Nanobody mutations against a DUF7668 domain-containing protein

The binder, a nanobody, covers a patch of helices and loops on its target, a DUF7668 domain-containing protein. This surface offers nonpolar side chains, several charged ones and stretches of exposed backbone.

Target sequence: MTEVPVLKDADASHPVPTIWRSSLTHLVEMVAGMLPSEEPGPFAMDDLIRWRSNISRYGASIGGVPDESWETSVVQWMDGYWDVLVDLFSADGQRTDLVMSVQIFESESGYEFKVDSIHVP

Starting nanobody: QVQLQESGGGLVQAGGSLRLSCAASGRTDSIDIVAWFRQTPGKEREFVAAIRWRGGSTLYADSVKGRLTISRGNAKNTVSLQMNVLKPDDTAVYYCAAISSSDSRVGFYWGQGTQVTVSS

In silico complex, binder last:
């Protein structure tokens, strides 16, 4: 398996770095209908309502992030952070037009991930 | 799965009050958020209010702040929407909706809706 590196290239989009993929998959799973039943989730209620409303208007159930998603998902350096678009698949495994947009920032402990939106680009 | 049933709709004069209720059944332990939406014919459903199932934090649309109150109901697994100082513009079908934390379904579980009509 070829490792995809992290690049700071503002002039082009690139494949999503391998080191971020598990974190991005976890984020999709959390947004797609999973919050801890015993504790508040990591997302603000207004963000969840907005994202779920967009998904509802689209008319599909979103599932996980199969390996096929990384063939088309992209990242671009935005001079201070990375803007990642993760292609979303339905719960039954079909490609959708929806993406999860994530901003990624460097931090002292590695990387910080901020879900920006779920939308049709 | 989660099933939702609204009740408490009806006809009320402007300035009056009405209490809507939403009863949840099925996998209620997996509910994260319950929300109310409303819809007039020919328009998309409009967000009204939401409450976190655990902890009870709330969110309101600007158009209803100060007049409508969402809370957990007195009966187990219920949510109430207290509607005060009602206006004709509040006339709509009101839908209860839920977000589940343990279901891979995306979007909302929806109730059947209850009609609220506010006469002048």
């Amino acid at each position: 398996m070829t490792e995809v590196p992290v690049l700071k290239d503002a002039d082009a989009s690139h494949p999503v770095p391998t080191i971020w993929r598990s974190s991005l998959t976890h984020l999709v799973e959390m947004v797609a209908g999973m919050l801890p039943s015993e504790e508040p989730g990591p997302f603000a209620m207004d963000d969840l309502i907005r994202w779920r409303s967009n998904i509802s208007r689209y008319g599909a159930s979103i599932g996980g992030v199969p390996d096929e998603s990384w063939e088309t998902s992209v990242v671009q350096w935005m001079d201070g952070y990375w803007d990642v678009l993760v292609d979303l698949f339905s719960a039954d495994g079909q490609r959708t037009d929806l993406v999860m947009s994530v901003q990624i920032f460097e931090s002292e402990s590695g990387y910080e991930f901020k879900v920006d939106s779920i939308h049709v680009p | 799965q989660v099933q939702l049933q609204e009740s408490g709709g009806g006809l009320v004069q402007a300035g009056g009050s009405l209490r809507l209720s939403c009863a949840a059944s099925g996998r209620t332990d997996s509910i994260d958020i319950v929300a109310w939406f409303r819809q007039t014919p020919g328009k998309e459903r409009e967000f009204v209010a939401a409450i976190r199932w655990r902890g009870g934090s709330t969110l309101y649309a600007d158009s209803v702040k100060g007049r409508l109150t969402i809370s957990r109901g007195n009966a187990k697994n219920t949510v109430s929407l207290q509607m005060n100082v009602l206006k004709p513009d509040d006339t709509a079908v009101y839908y209860c909706a839920a977000i589940s934390s343990s279901d891979s379904r995306v979007g909302f579980y929806w109730g059947q809706g209850t009609q609220v009509t506010v006469s002048s």

Numbering is sequential along each chain and follows no antibody scheme. Every structure and binding outcome here comes from computation, not from experiment.

At the start, binder I33, F47, L59, I99 and F108 lie against the target helix running from M45 to R57. The binder's third complementarity-determining region (CDR3) also forms backbone hydrogen bonds with target G33 and L35. Each variant is built on, and compared with, the best design so far, called the working design.

1. S102K replaces a CDR3 serine whose backbone hydrogen-bonds to that of target G33. In the S102K variant, the predicted bond with the target is stronger than in the starting design, so the mutation is kept. The lysine only grazes target G33, M34 and S37. Elsewhere, binder R105 gains a backbone hydrogen bond with target I62, while binder R54 leaves target E38. The benefit may come from a resettled loop more than from the lysine's own contacts.

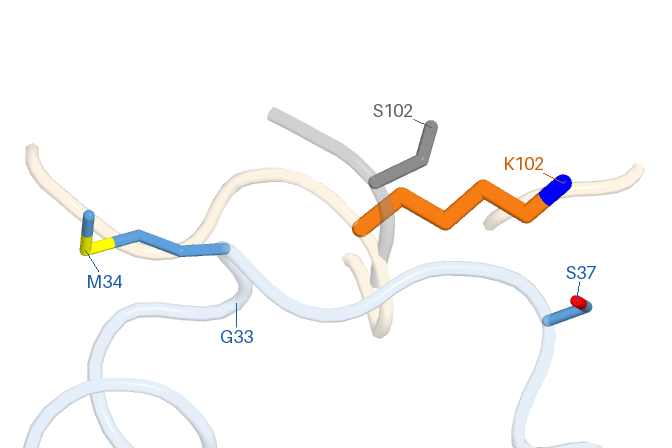
S102K with target G33, M34 and S37, showing the old side chain in gray, the new one in orange and target residues in blue. In every panel, a dashed line is a polar contact in that particular model; a bond that most other predictions lack is treated as absent in the text.

2. R54G removes a CDR2 arginine that lightly contacts target E39. The computed effect of R54G on binding is detrimental. No reliable bound structure emerges, so contacts cannot explain the loss. Possibly a positive charge is useful near the target's acidic E38 and E39, or glycine makes CDR2 too flexible.

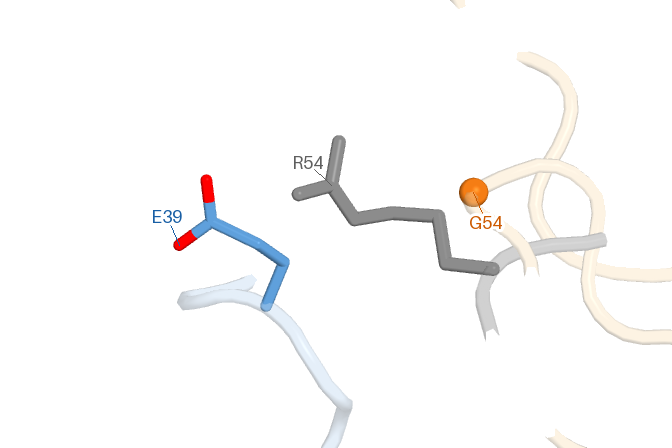
R54G beside target E39.

3. I99W+S101R changes two CDR3 residues: I99 rests against target L48, I49 and R52, and S101 brushes target G33 and L35. The binder with I99W+S101R is predicted to underperform the working design by a wide margin. Its placement on the target is uncertain. Tryptophan may be too bulky for the space isoleucine fills, but the two effects cannot be separated.

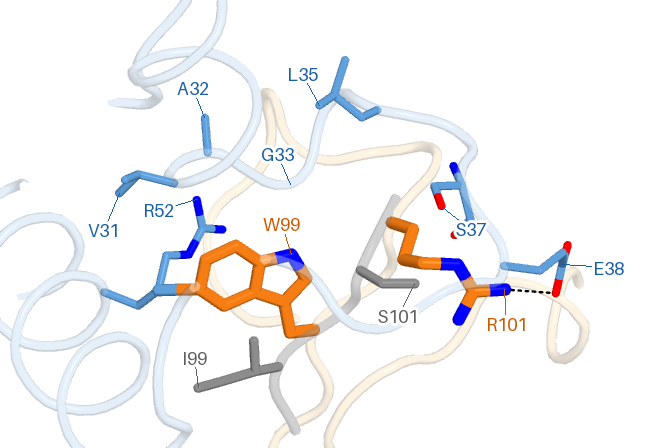
I99W+S101R with target V31, A32, G33, L35, S37, E38 and R52.

4. R105K exchanges one positive CDR3 residue for another. The arginine lies against target S61, I62 and A91 and shares a backbone hydrogen bond with I62. With R105K, the modelled binder appears to hold the target less tightly. Lysine only skims target A32 and R52, while binder V106 moves against target A32, I55 and I62. Charge alone seems insufficient here; arginine's flat end may suit this surface better.

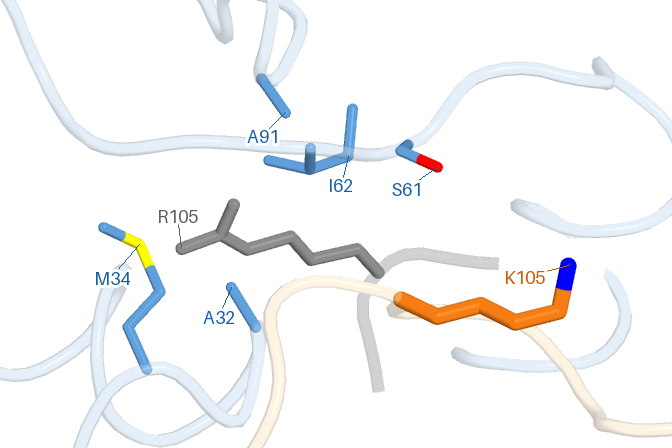
R105K with target A32, M34, S61, I62 and A91.

5. D32G removes a CDR1 aspartate in marginal contact with target G41 and L48. The thing to know about D32G is that it weakens the predicted interaction. The binder has no dependable placement, leaving the cause open. Aspartate may help shape CDR1 despite touching the target so little.

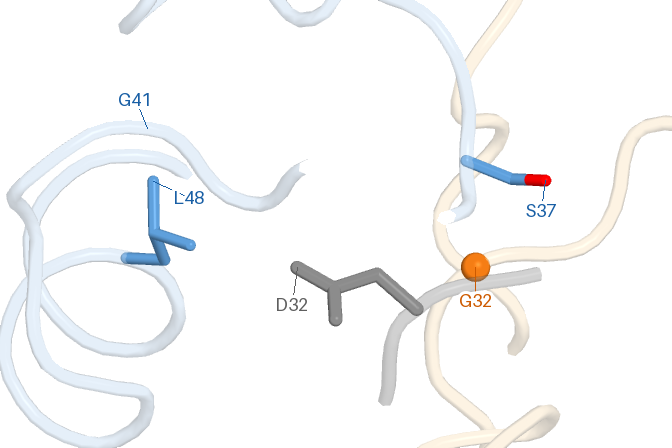
D32G with target S37, G41 and L48.

6. D32F puts an aromatic ring in place of the same aspartate, next to target G41 and L48. D32F is expected to weaken binding greatly. Again there is no trustworthy complex to inspect. A nearby target leucine apparently does not make this a good place for a large hydrophobic group.

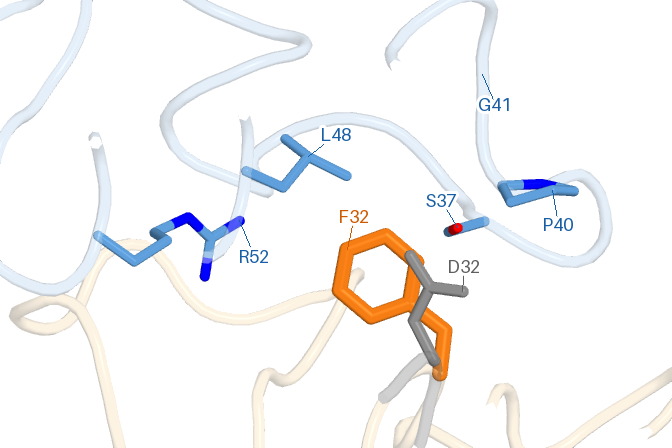
D32F with target S37, P40, G41, L48 and R52.

7. V106I enlarges a CDR3 valine that sits loosely by target I55, S56 and S61. In the V106I variant, the computed bond with the target is weaker than in the working design. The isoleucine's backbone hydrogen-bonds to target R52, but binder R105 loses its packing against target S61. Extra bulk at 106 may displace its neighbor.

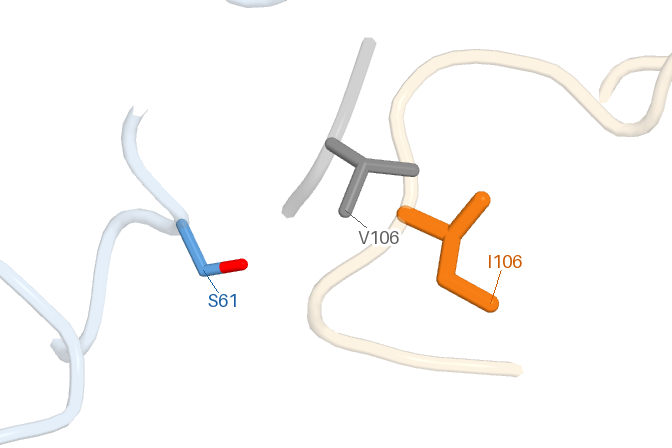
V106I beside target S61.

8. R54L+D103T replaces the CDR2 arginine near target E39 and a CDR3 aspartate whose backbone hydrogen-bonds to that of target G33. The predicted effect of the pair on binding is strongly detrimental. No convincing bound arrangement is found. The result agrees with R54G in suggesting that the arginine matters, although D103T could contribute as much or more.

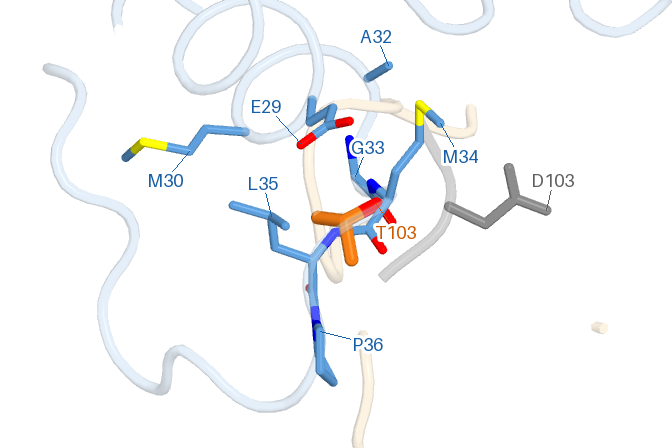
D103T, with the variant laid onto the earlier design's pose, near target E29, M30 and A32 through P36.

9. D32S puts a small, neutral, polar residue in place of the aspartate bordering target G41 and L48. The binder with D32S is predicted to underperform the working design. Serine makes no lasting target contact. Binder I99 also loses target L48, and binder D103 and R105 lose their backbone hydrogen bonds to target G33 and I62. Taken with D32G and D32F, this suggests that aspartate helps seat CDR3 indirectly.

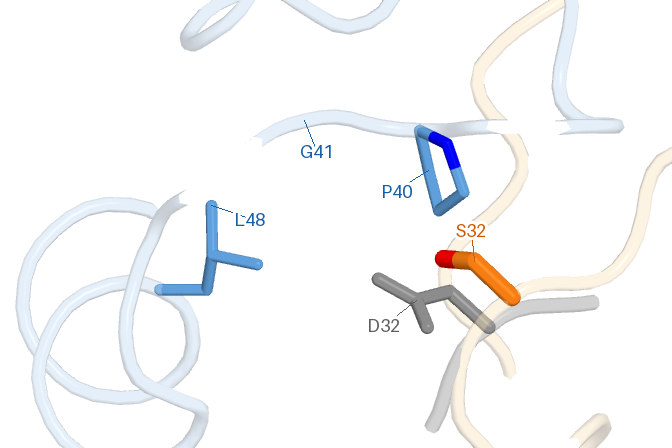
D32S with target P40, G41 and L48.

10. S101L+R105Y replaces the serine brushing target G33 and L35 and the arginine seated on target S61, I62 and A91. With both mutations, the modelled binder appears to bind less tightly. Leucine meets target S37, but tyrosine scarcely reaches target S61, and binder V106 settles against target A32 and I62. Binder R52 loses target M45, and binder D103 loses its hydrogen bond to target G33. The shift resembles that with R105K, though either mutation could cause it.

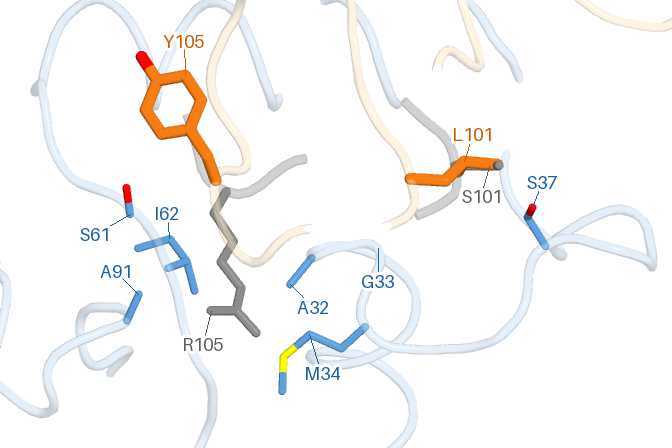
S101L+R105Y with target A32, G33, M34, S37, S61, I62 and A91.

11. R105H substitutes a compact ring for the arginine that spans target S61, I62 and A91. The thing to know about R105H is that it weakens the computed interaction. Histidine makes only glancing contact with target A32 and R52, and binder V106 presses against target A32, I55 and I62. In this version of the loop, replacing arginine seems to hand target I62 to the valine, at the cost of a backbone hydrogen bond.

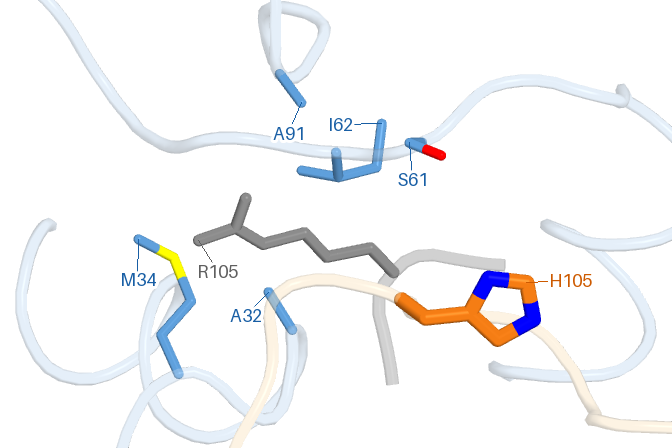
R105H with target A32, M34, S61, I62 and A91.

12. I99L+D103L changes the isoleucine resting on target L48, I49 and R52 and the aspartate whose backbone hydrogen-bonds to target G33. The pair is expected to weaken binding greatly. No reliable complex emerges, so the cause is unresolved. Isoleucine's branching, aspartate's polarity or both may matter.

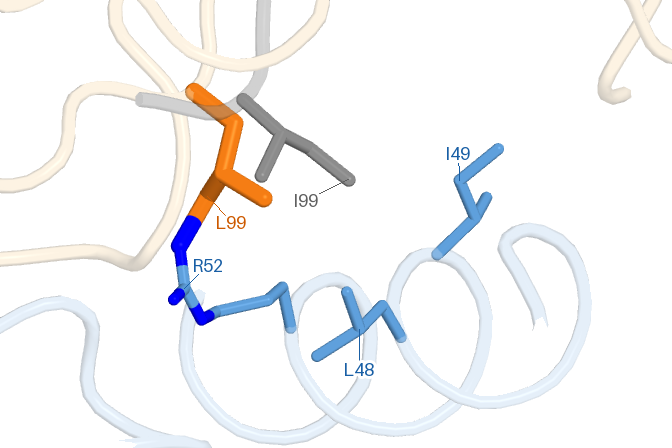
I99L with target L48, I49 and R52.

13. V106G removes the side chain lying loosely beside target I55, S56 and S61. In this variant, the predicted bond with the target is stronger, and V106G joins S102K in the working design. The backbone of target A32 now hydrogen-bonds with binder S104 and with the backbones of binder R105 and G106, although binder F108 loses target I49. Small, flexible glycine probably lets the loop approach the target's main chain, which also fits the loss with the larger isoleucine.

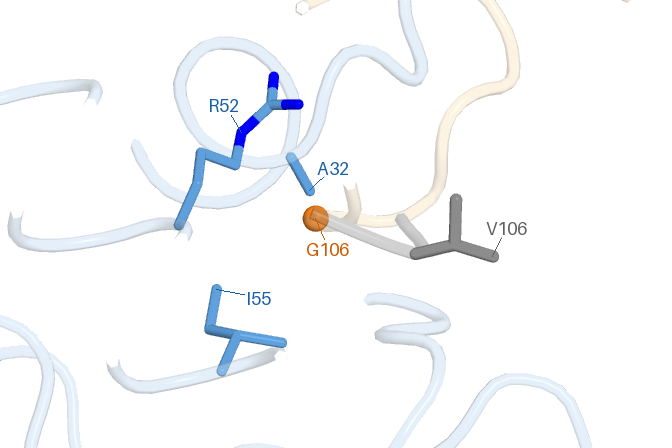
V106G, with the old binder laid onto the new pose, near target A32, R52 and I55.

14. S101R+R105Y changes a serine that skims target G33, M34, L35 and S37, and an arginine that rests on target S61 and A91 with backbone hydrogen bonds to target A32 and I62. The computed effect on binding is favorable, and both mutations are kept. Binder R101 forms a salt bridge with target E39 and a hydrogen bond to the backbone of target S37. Binder Y105 retains both backbone bonds and covers target S61, I62 and A91. Binder D32, R52 and R54 gain contacts with target G41, P40 and E39, respectively, while binder F108 loses target S53. Arginine plausibly complements the target's acidic loop, and binder G106 may let tyrosine settle where it previously could not. Neither mutation can take sole credit, and each appears earlier in a losing pair, so context seems to matter.

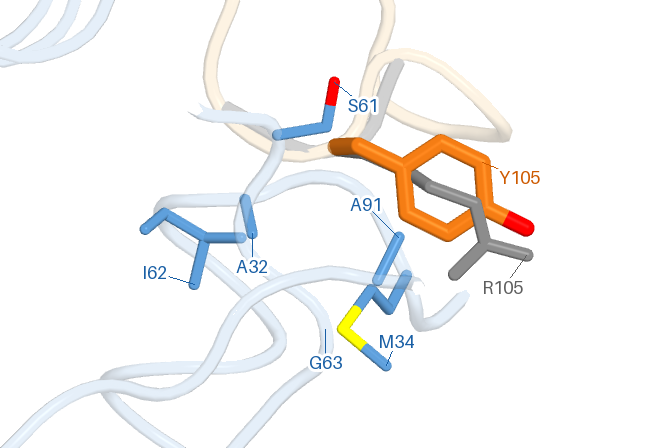
R105Y with target A32, M34, S61, I62, G63 and A91.

15. D29E lengthens a CDR1 aspartate that just reaches target E39. The binder with D29E is predicted to underperform the working design. Glutamate finds no stable partner on the target. Binder F108 regains target I49 and S53, but binder D32 and S104 lose their hydrogen bonds to target G41 and A32, and binder R52 leaves target P40. Repulsion from the target's acidic loop may shift the binder.

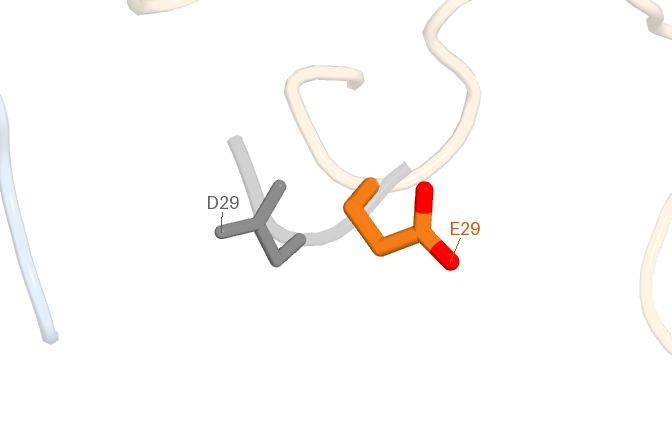
Close-up of D29E.

The best design is variant 14, carrying S101R+S102K+R105Y+V106G. It is predicted to bind far better than the start, with a confidently modelled interface.

Final sequence: QVQLQESGGGLVQAGGSLRLSCAASGRTDSIDIVAWFRQTPGKEREFVAAIRWRGGSTLYADSVKGRLTISRGNAKNTVSLQMNVLKPDDTAVYYCAAISRKDSYGGFYWGQGTQVTVSS

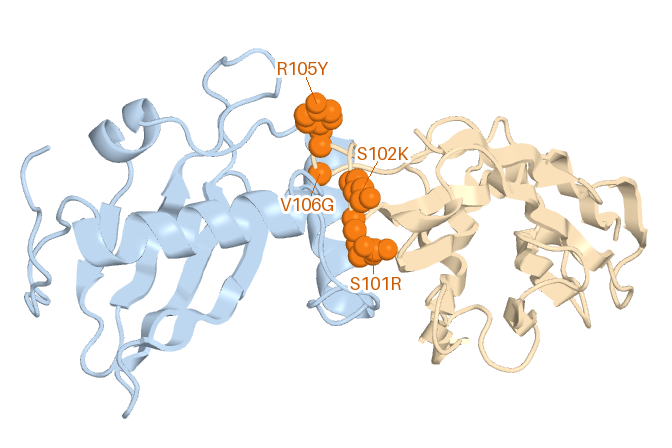
The final complex, with the target pale blue, the binder pale orange and side chains that differ from the start as orange spheres.

The predictions favor a binder that covers the target helix with nonpolar side chains, here binder I33, F47, A50, L59, I99 and F108. They favor arginines at binder 54 and 101 facing target E39, and aspartate at binder 32. In CDR3, they favor glycine at 106 beside a flat group at 105, tyrosine in the best design, with positions 103 to 106 hydrogen-bonding to the backbone of target A32, G33 and I62. They disfavor replacing binder D32 or R54, lengthening binder D29, adding bulk at 106, and placing lysine or histidine at 105 beside V106. They also suggest leaving binder I99 and D103 alone, although that evidence comes only from paired mutations.